Scientist: The target is a bacterial transcription factor of the ArsR/SmtB family, whose members are typically DNA-binding repressors that respond to metals or other signals. The sequence may cover only one domain.
Target: MDIISALSAFNALSQETRLGIFRLLVEHGMEGAAAGVLSDTLDIPHNTLSFHLSHLSQAGLVTSQRDGRRIIYKANLDAMQSLVGF
The binder is a nanobody of 119 residues, and both chains are numbered sequentially.
Starting binder: QVKLEESGGGLVQAGRSLRLSCAASEHTFSMYWMGWFRQAPGKERESVAVIDMAGSSTSYADSVKGRFTISRDNAKKTLYLQMNSLKPEDTAVYYCAALDDYREEWSSWGQGTQVTVSS

Predicted structure:
Amino acid sequence: MDIISALSAFNALSQETRLGIFRLLVEHGMEGAAAGVLSDTLDIPHNTLSFHLSHLSQAGLVTSQRDGRRIIYKANLDAMQSLVGF
Amino acid sequence: QVKLEESGGGLVQAGRSLRLSCAASEHTFSMYWMGWFRQAPGKERESVAVIDMAGSSTSYADSVKGRFTISRDNAKKTLYLQMNSLKPEDTAVYYCAALDDYREEWSSWGQGTQVTVSS
Repeated sequence: MDIISALSAFNALSQETRLGIFRLLVEHGMEGAAAGVLSDTLDIPHNTLSFHLSHLSQAGLVTSQRDGRRIIYKANLDAMQSLVGF
Repeated sequence: QVKLEESGGGLVQAGRSLRLSCAASEHTFSMYWMGWFRQAPGKERESVAVIDMAGSSTSYADSVKGRFTISRDNAKKTLYLQMNSLKPEDTAVYYCAALDDYREEWSSWGQGTQVTVSS
């Protein structure tokens, strides 16, 4: 992991809501979670969730896959492991 | 919500290329999965290509794989569709849309841009 990628990841995690989202996705493991599950569990508005998911995704800390019109978000554990070893 | 406007359509000969653009008016563009769709006369609107928020994951309809490429530039708030090796079967009105992640539905449809491929 290079320094630019590490700085991006640290920046993404240094906000209370984004840290909460990331931790919840880690708890969901390989199954991941849809945006509705995340917003309901964390009790935050949909546009706030989308903003923070976008930031985490851009930093490489969150991946997603499409199941029809449903997006399943997952924590990128390989990225987190790389950040810890940085 | 994001307002979308398609451009770049036109009349083109089979085998040629076109590039479609979809301009967004809002900074929230980067918060959305985006898609290109098309509707031929007498047919239902179908998905053509989909791209994630970062532009790192893409998917395509089987009929366009290897010929079409979806991409995005979040700094310019623009979605693209590069259409190579065009066929008459690609003739349709092309639309871009943003995925409403909470409602699990495509929304914010543009007005569409006509692509006509002549043989």
What does the site look like?

Colleague: It combines helices carrying Ala35, Gly36, Ser39, Asp40, His46, Ser50, Phe51, Leu53, Ser54, Ser57 and Gln58 with strands carrying Ser64, Arg66, Arg70, Ile71 and Tyr73, plus Arg69 in a loop. So it offers greasy patches, small polar groups and a good deal of positive charge. The binder meets it with all three CDRs. In CDR3, for instance, its Glu104 forms a salt bridge with the target's Arg70. Everything here, structures and outcomes alike, is computed by a structural model: likely, but not verified by measurement.

Scientist: The first trial puts valine in place of Ser30, in CDR1, and tyrosine in place of Arg103, in CDR3. What happens?

Colleague: Predicted affinity rises sharply, so both substitutions enter the current lead. Direct contacts explain little: residue 30 only grazes the target's Ser54, and now Gln58, while residue 103 touches nothing steadily before or after. Nearby, the binder's Met31 gains contact with Asn47, and its Asp101 a hydrogen bond to Ser50. Removing a positive charge near an arginine-rich surface may help, but the two effects can't be separated.

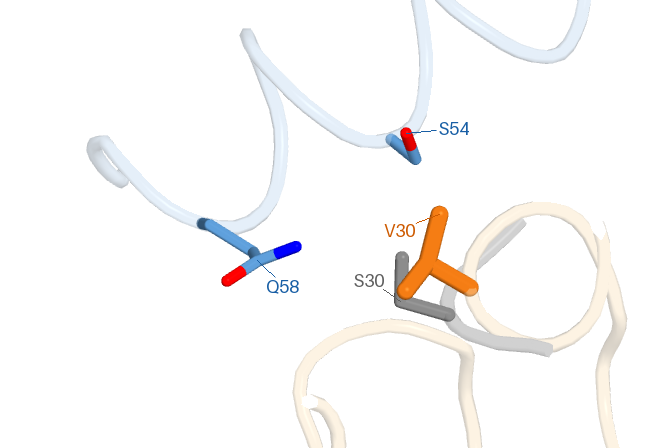
Valine in place of the binder's Ser30, near the target's Ser54 and Gln58; the old side chain is gray, the new one orange and the target's residues blue. The close-ups each come from a single predicted structure, whose polar contacts are dashed; a bond that most other predictions lack is treated as absent in the text.

Scientist: Next, glycine in place of Ala54 in CDR2, with leucine in place of Asp101 in CDR3.

Colleague: A large predicted loss; the lead stands. Ala54 rests against the target's Gln58. Asp101 sits against Ala35, Ile71 and Tyr73, with hydrogen bonds to Ser50 and Tyr73. The model finds no reliable placement for the variant, so its new contacts are unknown. Leucine can't replace those hydrogen bonds, which may be the main cost, though glycine could contribute.

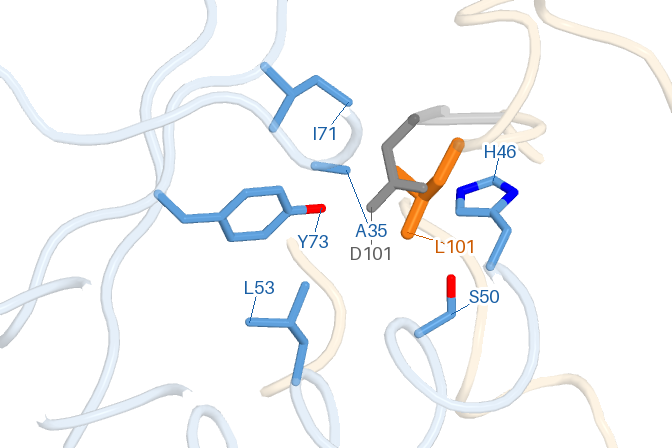
Leucine in place of the binder's Asp101, with the target's Ala35, His46, Ser50, Leu53, Ile71 and Tyr73.

Scientist: And phenylalanine in place of Leu99 with aspartate in place of Glu105, both in CDR3?

Colleague: Predicted affinity falls steeply, and neither is kept. In the lead, Leu99 nestles against the target's Arg69 and Ile71, while Glu105 only brushes Arg69. Again the variant's pose is uncertain. The larger aromatic ring may not fit where leucine does, but the pairing leaves that open.

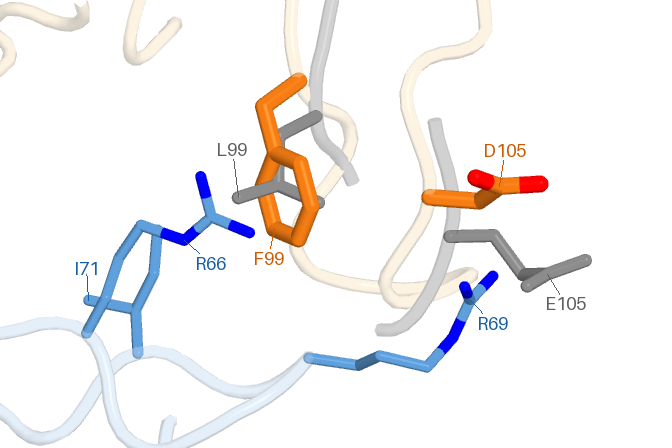
Phenylalanine in place of the binder's Leu99 and aspartate in place of its Glu105, with the target's Arg66, Arg69 and Ile71.

Scientist: What if the same Glu105 substitution comes with leucine in place of Tyr102?

Colleague: Another large predicted loss, so the lead is unchanged. Tyr102 lies over the target's Gly36, Ser39 and His46. No trustworthy pose shows what leucine does there. Leucine lacks the aromatic ring that can stack on a histidine, a plausible reason, but aspartate at 105 may share the blame.

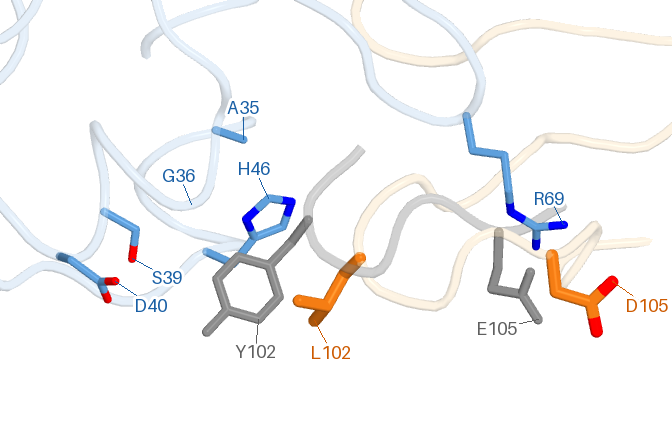
Leucine in place of the binder's Tyr102 and aspartate in place of its Glu105, with the target's Ala35, Gly36, Ser39, Asp40, His46 and Arg69.

Scientist: Now phenylalanine in place of Leu99 again, this time with glutamate in place of Asp100.

Colleague: Predicted affinity drops heavily once more, and the lead keeps Leu99 and Asp100. Leu99 has its contacts with the target's Arg69 and Ile71 to lose; Asp100 has no steady contact. With the variant's placement unclear, the ring's extra bulk remains a suspect rather than a proven cause.

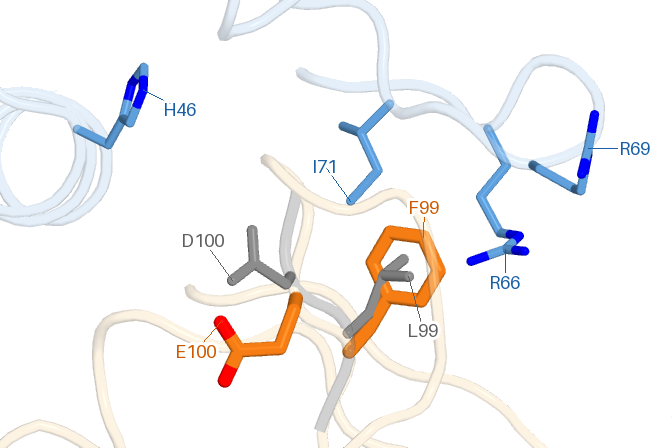
Phenylalanine in place of the binder's Leu99 and glutamate in place of its Asp100, with the target's His46, Arg66, Arg69 and Ile71.

Scientist: A single substitution next: leucine in place of Met31, in CDR1.

Colleague: A predicted loss, of moderate size, and methionine stays. Met31 touches the target's Asn47, Ser50 and Phe51. Leucine keeps the last two but not Asn47, and the binder's Asp101 loses its hydrogen bond to Ser50. That lost bond may be the real cost, perhaps because leucine's branched shape disturbs the neighborhood.

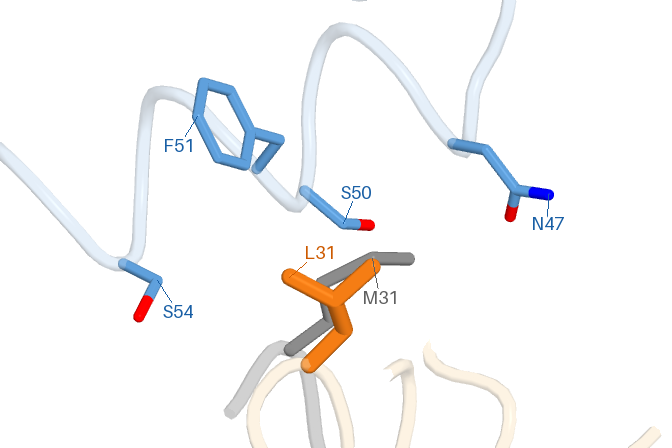
Leucine in place of the binder's Met31, with the target's Asn47, Ser50, Phe51 and Ser54.

Scientist: How about glutamine in place of Met53, in CDR2?

Colleague: Predicted affinity is essentially unchanged, so the lead is retained. Met53 packs against the target's Leu53, Ser54 and Tyr73; glutamine gives that up for a hydrogen bond to Tyr73. The binder's Trp33 gains a hydrogen bond to Ser64 and contact with Gln65, while Met31 loses Asn47. Polar gains seem to offset the lost greasy contact.

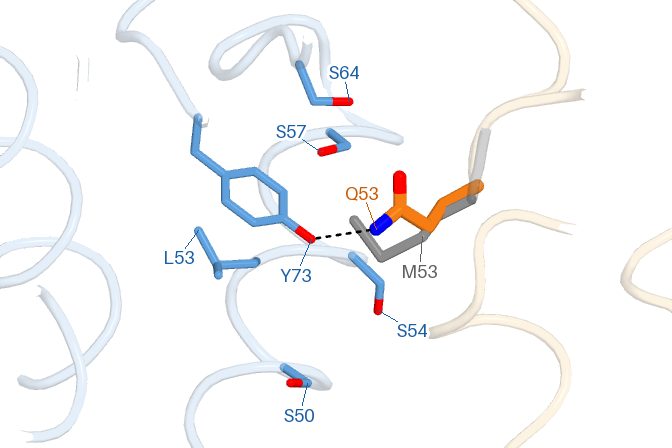
Glutamine in place of the binder's Met53, with the target's Ser50, Leu53, Ser54, Ser57, Ser64 and Tyr73.

Scientist: Back to position 31, with alanine in place of Met31.

Colleague: Here there is a clear predicted gain, and alanine joins the current lead. It keeps only the contact with the target's Ser50, losing Asn47 and Phe51. In exchange, the binder's Thr28 reaches Phe51, and the backbone of Val30 hydrogen-bonds to Ser54. The smaller side chain probably lets its neighbors settle closer.

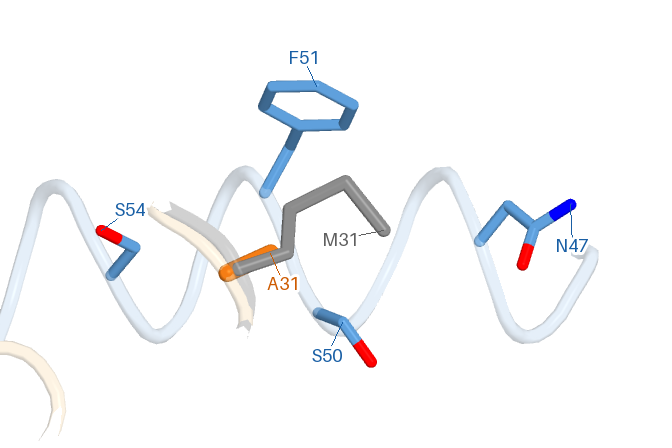
Alanine in place of the binder's Met31, with the target's Asn47, Ser50, Phe51 and Ser54.

Scientist: Then tyrosine in place of Val30, together with phenylalanine in place of Val50 in CDR2.

Colleague: Predicted affinity falls a long way, and both valines stay. Tyr30 still meets the target's Phe51, and Phe50 still meets Arg66. But the backbone bond from residue 30 to Ser54 goes, as do Thr28's contact with Phe51 and Ser59's hydrogen bond to Arg66. Added bulk may push the loops away, though which substitution does more is unclear.

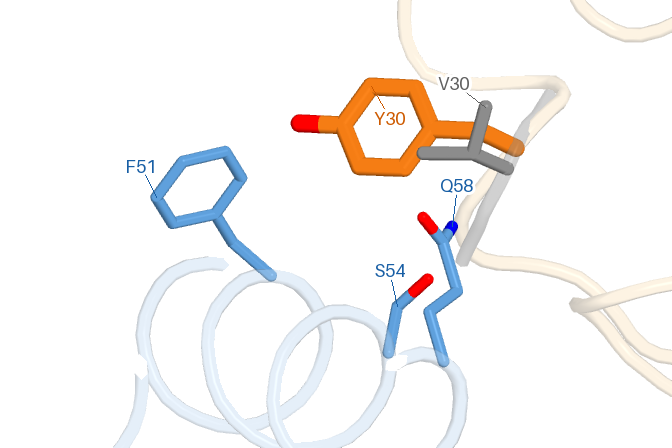
Tyrosine in place of the binder's Val30, with the target's Phe51, Ser54 and Gln58.

Scientist: What does proline do in place of Thr58, in CDR2?

Colleague: It brings a predicted gain, and the lead now carries Pro58. Neither residue has a steady contact with the target. The one recorded change is elsewhere: the binder's Trp33 gains a hydrogen bond to Tyr73. Proline's rigidity might steady the loop, but the contacts don't establish that.

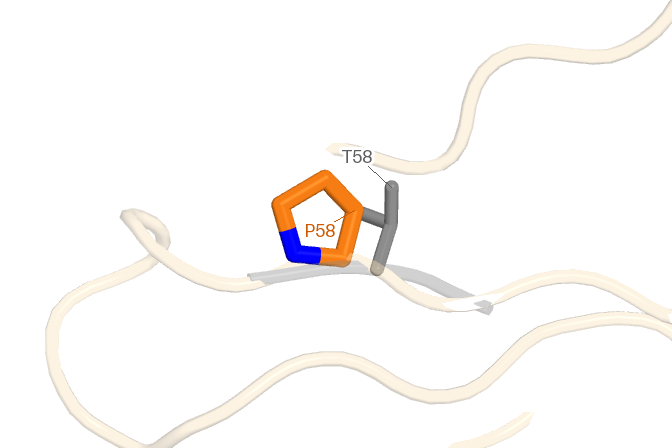
Proline in place of the binder's Thr58, with no target residue close enough to be drawn.

Scientist: Now tyrosine in place of Ala54, with lysine in place of Tyr102.

Colleague: The prediction is much weaker binding; neither is adopted. Ala54 fits against the target's Ser57 and Gln58, and Tyr102 covers Gly36, Ser39 and His46. The variant has no dependable pose. Bulk at 54 and the loss of an aromatic ring at 102 could each hurt, and this trial can't divide the damage.

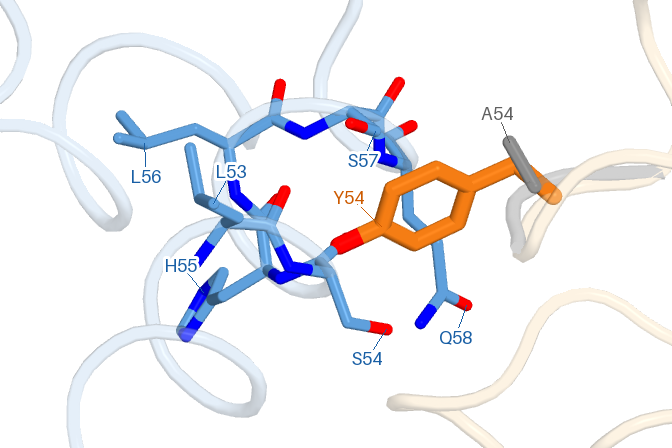
Tyrosine in place of the binder's Ala54, laid onto the earlier design's pose, with the target's Leu53, Ser54, His55, Leu56, Ser57 and Gln58.

Scientist: And asparagine in place of Tyr103 with phenylalanine in place of Trp106?

Colleague: A severe predicted loss, leaving the lead as it was. By now Tyr103 packs against the target's His46, and asparagine loses that contact. Phe106 still covers Arg69 as tryptophan does. Also gone are Ala54's contact with Gln58, Asp101's bond to Ser50 and the backbone bond from Glu104 to Arg69. Losing the aromatic ring at 103 is a likely contributor, not an isolated cause.

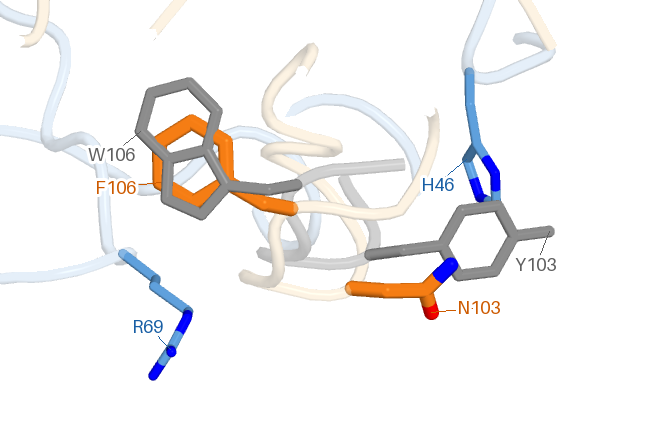
Phenylalanine in place of the binder's Trp106 and asparagine in place of its Tyr103, with the target's His46 and Arg69.

Scientist: Next is histidine in place of Val50, alongside threonine in place of Ser59.

Colleague: Predicted affinity falls, though less drastically, and the pair is dropped. His50 keeps its contact with the target's Arg66 and adds a hydrogen bond, but Thr59 loses the one Ser59 makes to that arginine. Val30's backbone bond to Ser54, Ala31's contact with Phe51 and Trp33's bond to Tyr73 vanish too. One new polar contact apparently doesn't repay those losses.

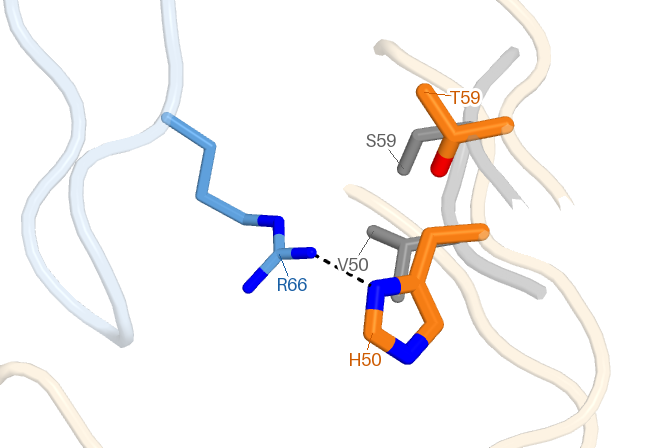
Histidine in place of the binder's Val50 and threonine in place of its Ser59, with the target's Arg66.

Scientist: Does asparagine in place of Ser57, also in CDR2, matter?

Colleague: Hardly; the prediction is level with the current lead, which keeps serine. Ser57 has no steady contact, whereas asparagine's side chain hydrogen-bonds to the backbone of the target's Ser64. Perhaps the cost of giving up water cancels the benefit.

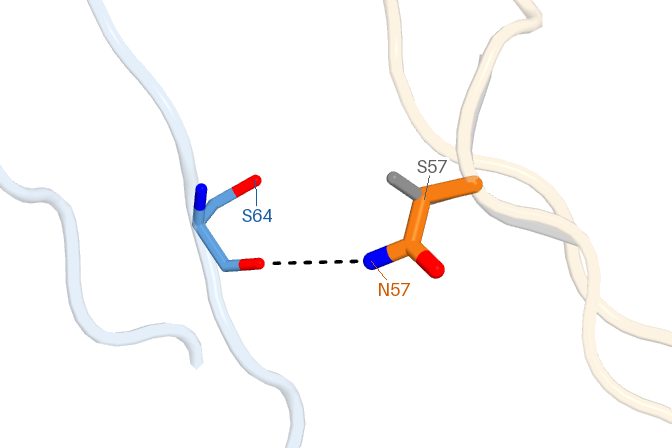
Asparagine in place of the binder's Ser57, with the target's Ser64.

Scientist: Position 30 again, with alanine in place of Val30 and nothing else altered.

Colleague: A large predicted loss, and valine remains. Val30 packs against the target's Phe51, and its backbone bonds to Ser54. Alanine merely grazes Ser54, while Thr28 and Ala31 also lose Phe51. Alanine is probably too small to fill this greasy spot.

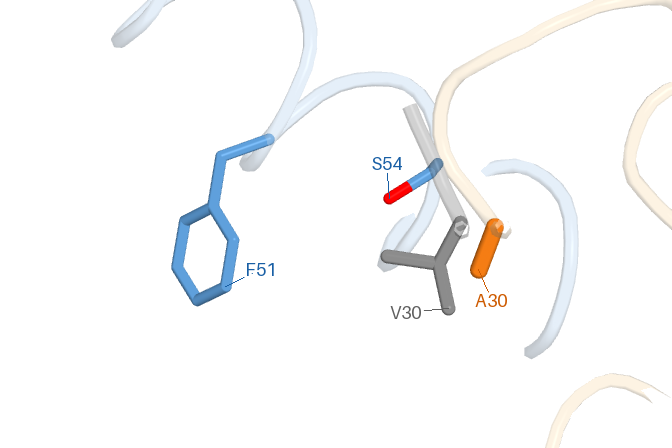
Alanine in place of the binder's Val30, with the target's Phe51 and Ser54.

Scientist: Finally for CDR3, leucine in place of both Asp101 and Tyr103?

Colleague: Predicted affinity plunges, and neither leucine is kept. Asp101 holds its contacts with the target's Ala35, Ile71 and Tyr73 and its hydrogen bonds to Ser50 and Tyr73; Tyr103 covers His46. The variant's pose is unreliable. Leucine can't supply aspartate's hydrogen bonds, a likely but unisolated reason.

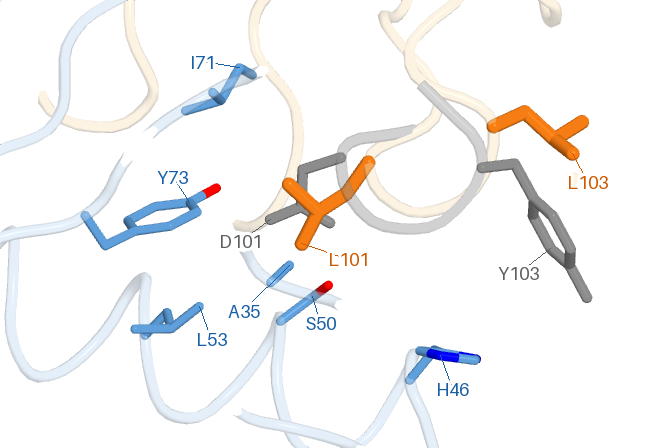
Leucine in place of the binder's Asp101 and Tyr103, with the target's Ala35, His46, Ser50, Leu53, Ile71 and Tyr73.

Scientist: Which design comes out best overall?

Colleague: The lead carrying Val30, Ala31, Pro58 and Tyr103, with a large predicted gain over the start.
Best design: QVKLEESGGGLVQAGRSLRLSCAASEHTFVAYWMGWFRQAPGKERESVAVIDMAGSSPSYADSVKGRFTISRDNAKKTLYLQMNSLKPEDTAVYYCAALDDYYEEWSSWGQGTQVTVSS

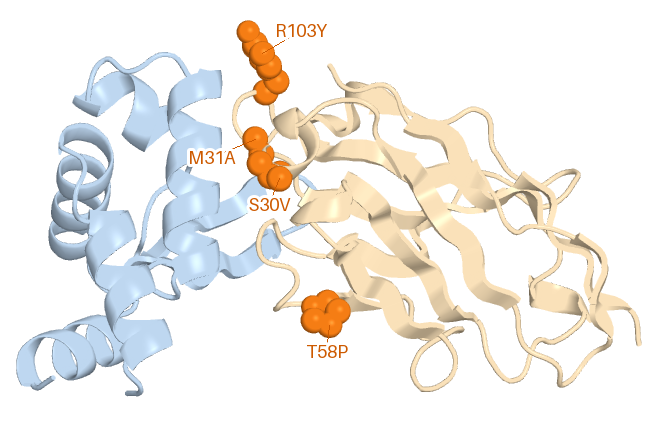
The whole final complex, with the target pale blue, the binder pale orange and the side chains that differ from the start as orange spheres.

Scientist: So what does this target want from a binder?

Colleague: The predictions favor a medium-sized greasy residue at 30, facing the target's Phe51: alanine alone loses much, and tyrosine fares badly in a pair. At 31, small alanine beats methionine, and leucine trails it. Proline suits 58, for reasons the contacts leave open.

In CDR3, keep Leu99 against Arg69 and Ile71, Asp101 for its hydrogen bonds to Ser50 and Tyr73, and aromatic Tyr102 and Tyr103 near His46. Every replacement there loses heavily, but always in a pair, so the individual costs are uncertain. The same doubt covers small Ala54, Trp106 on Arg69, and Val50 with Ser59 at Arg66. Trp33 and Glu104, with its salt bridge to Arg70, look important but are never varied.

Positions 53 and 57 tolerate the one change each receives. Avoid bulk at 54 and probably at 30, and avoid trading Asp101 for a greasy side chain. A new hydrogen bond alone is no promise of stronger predicted binding.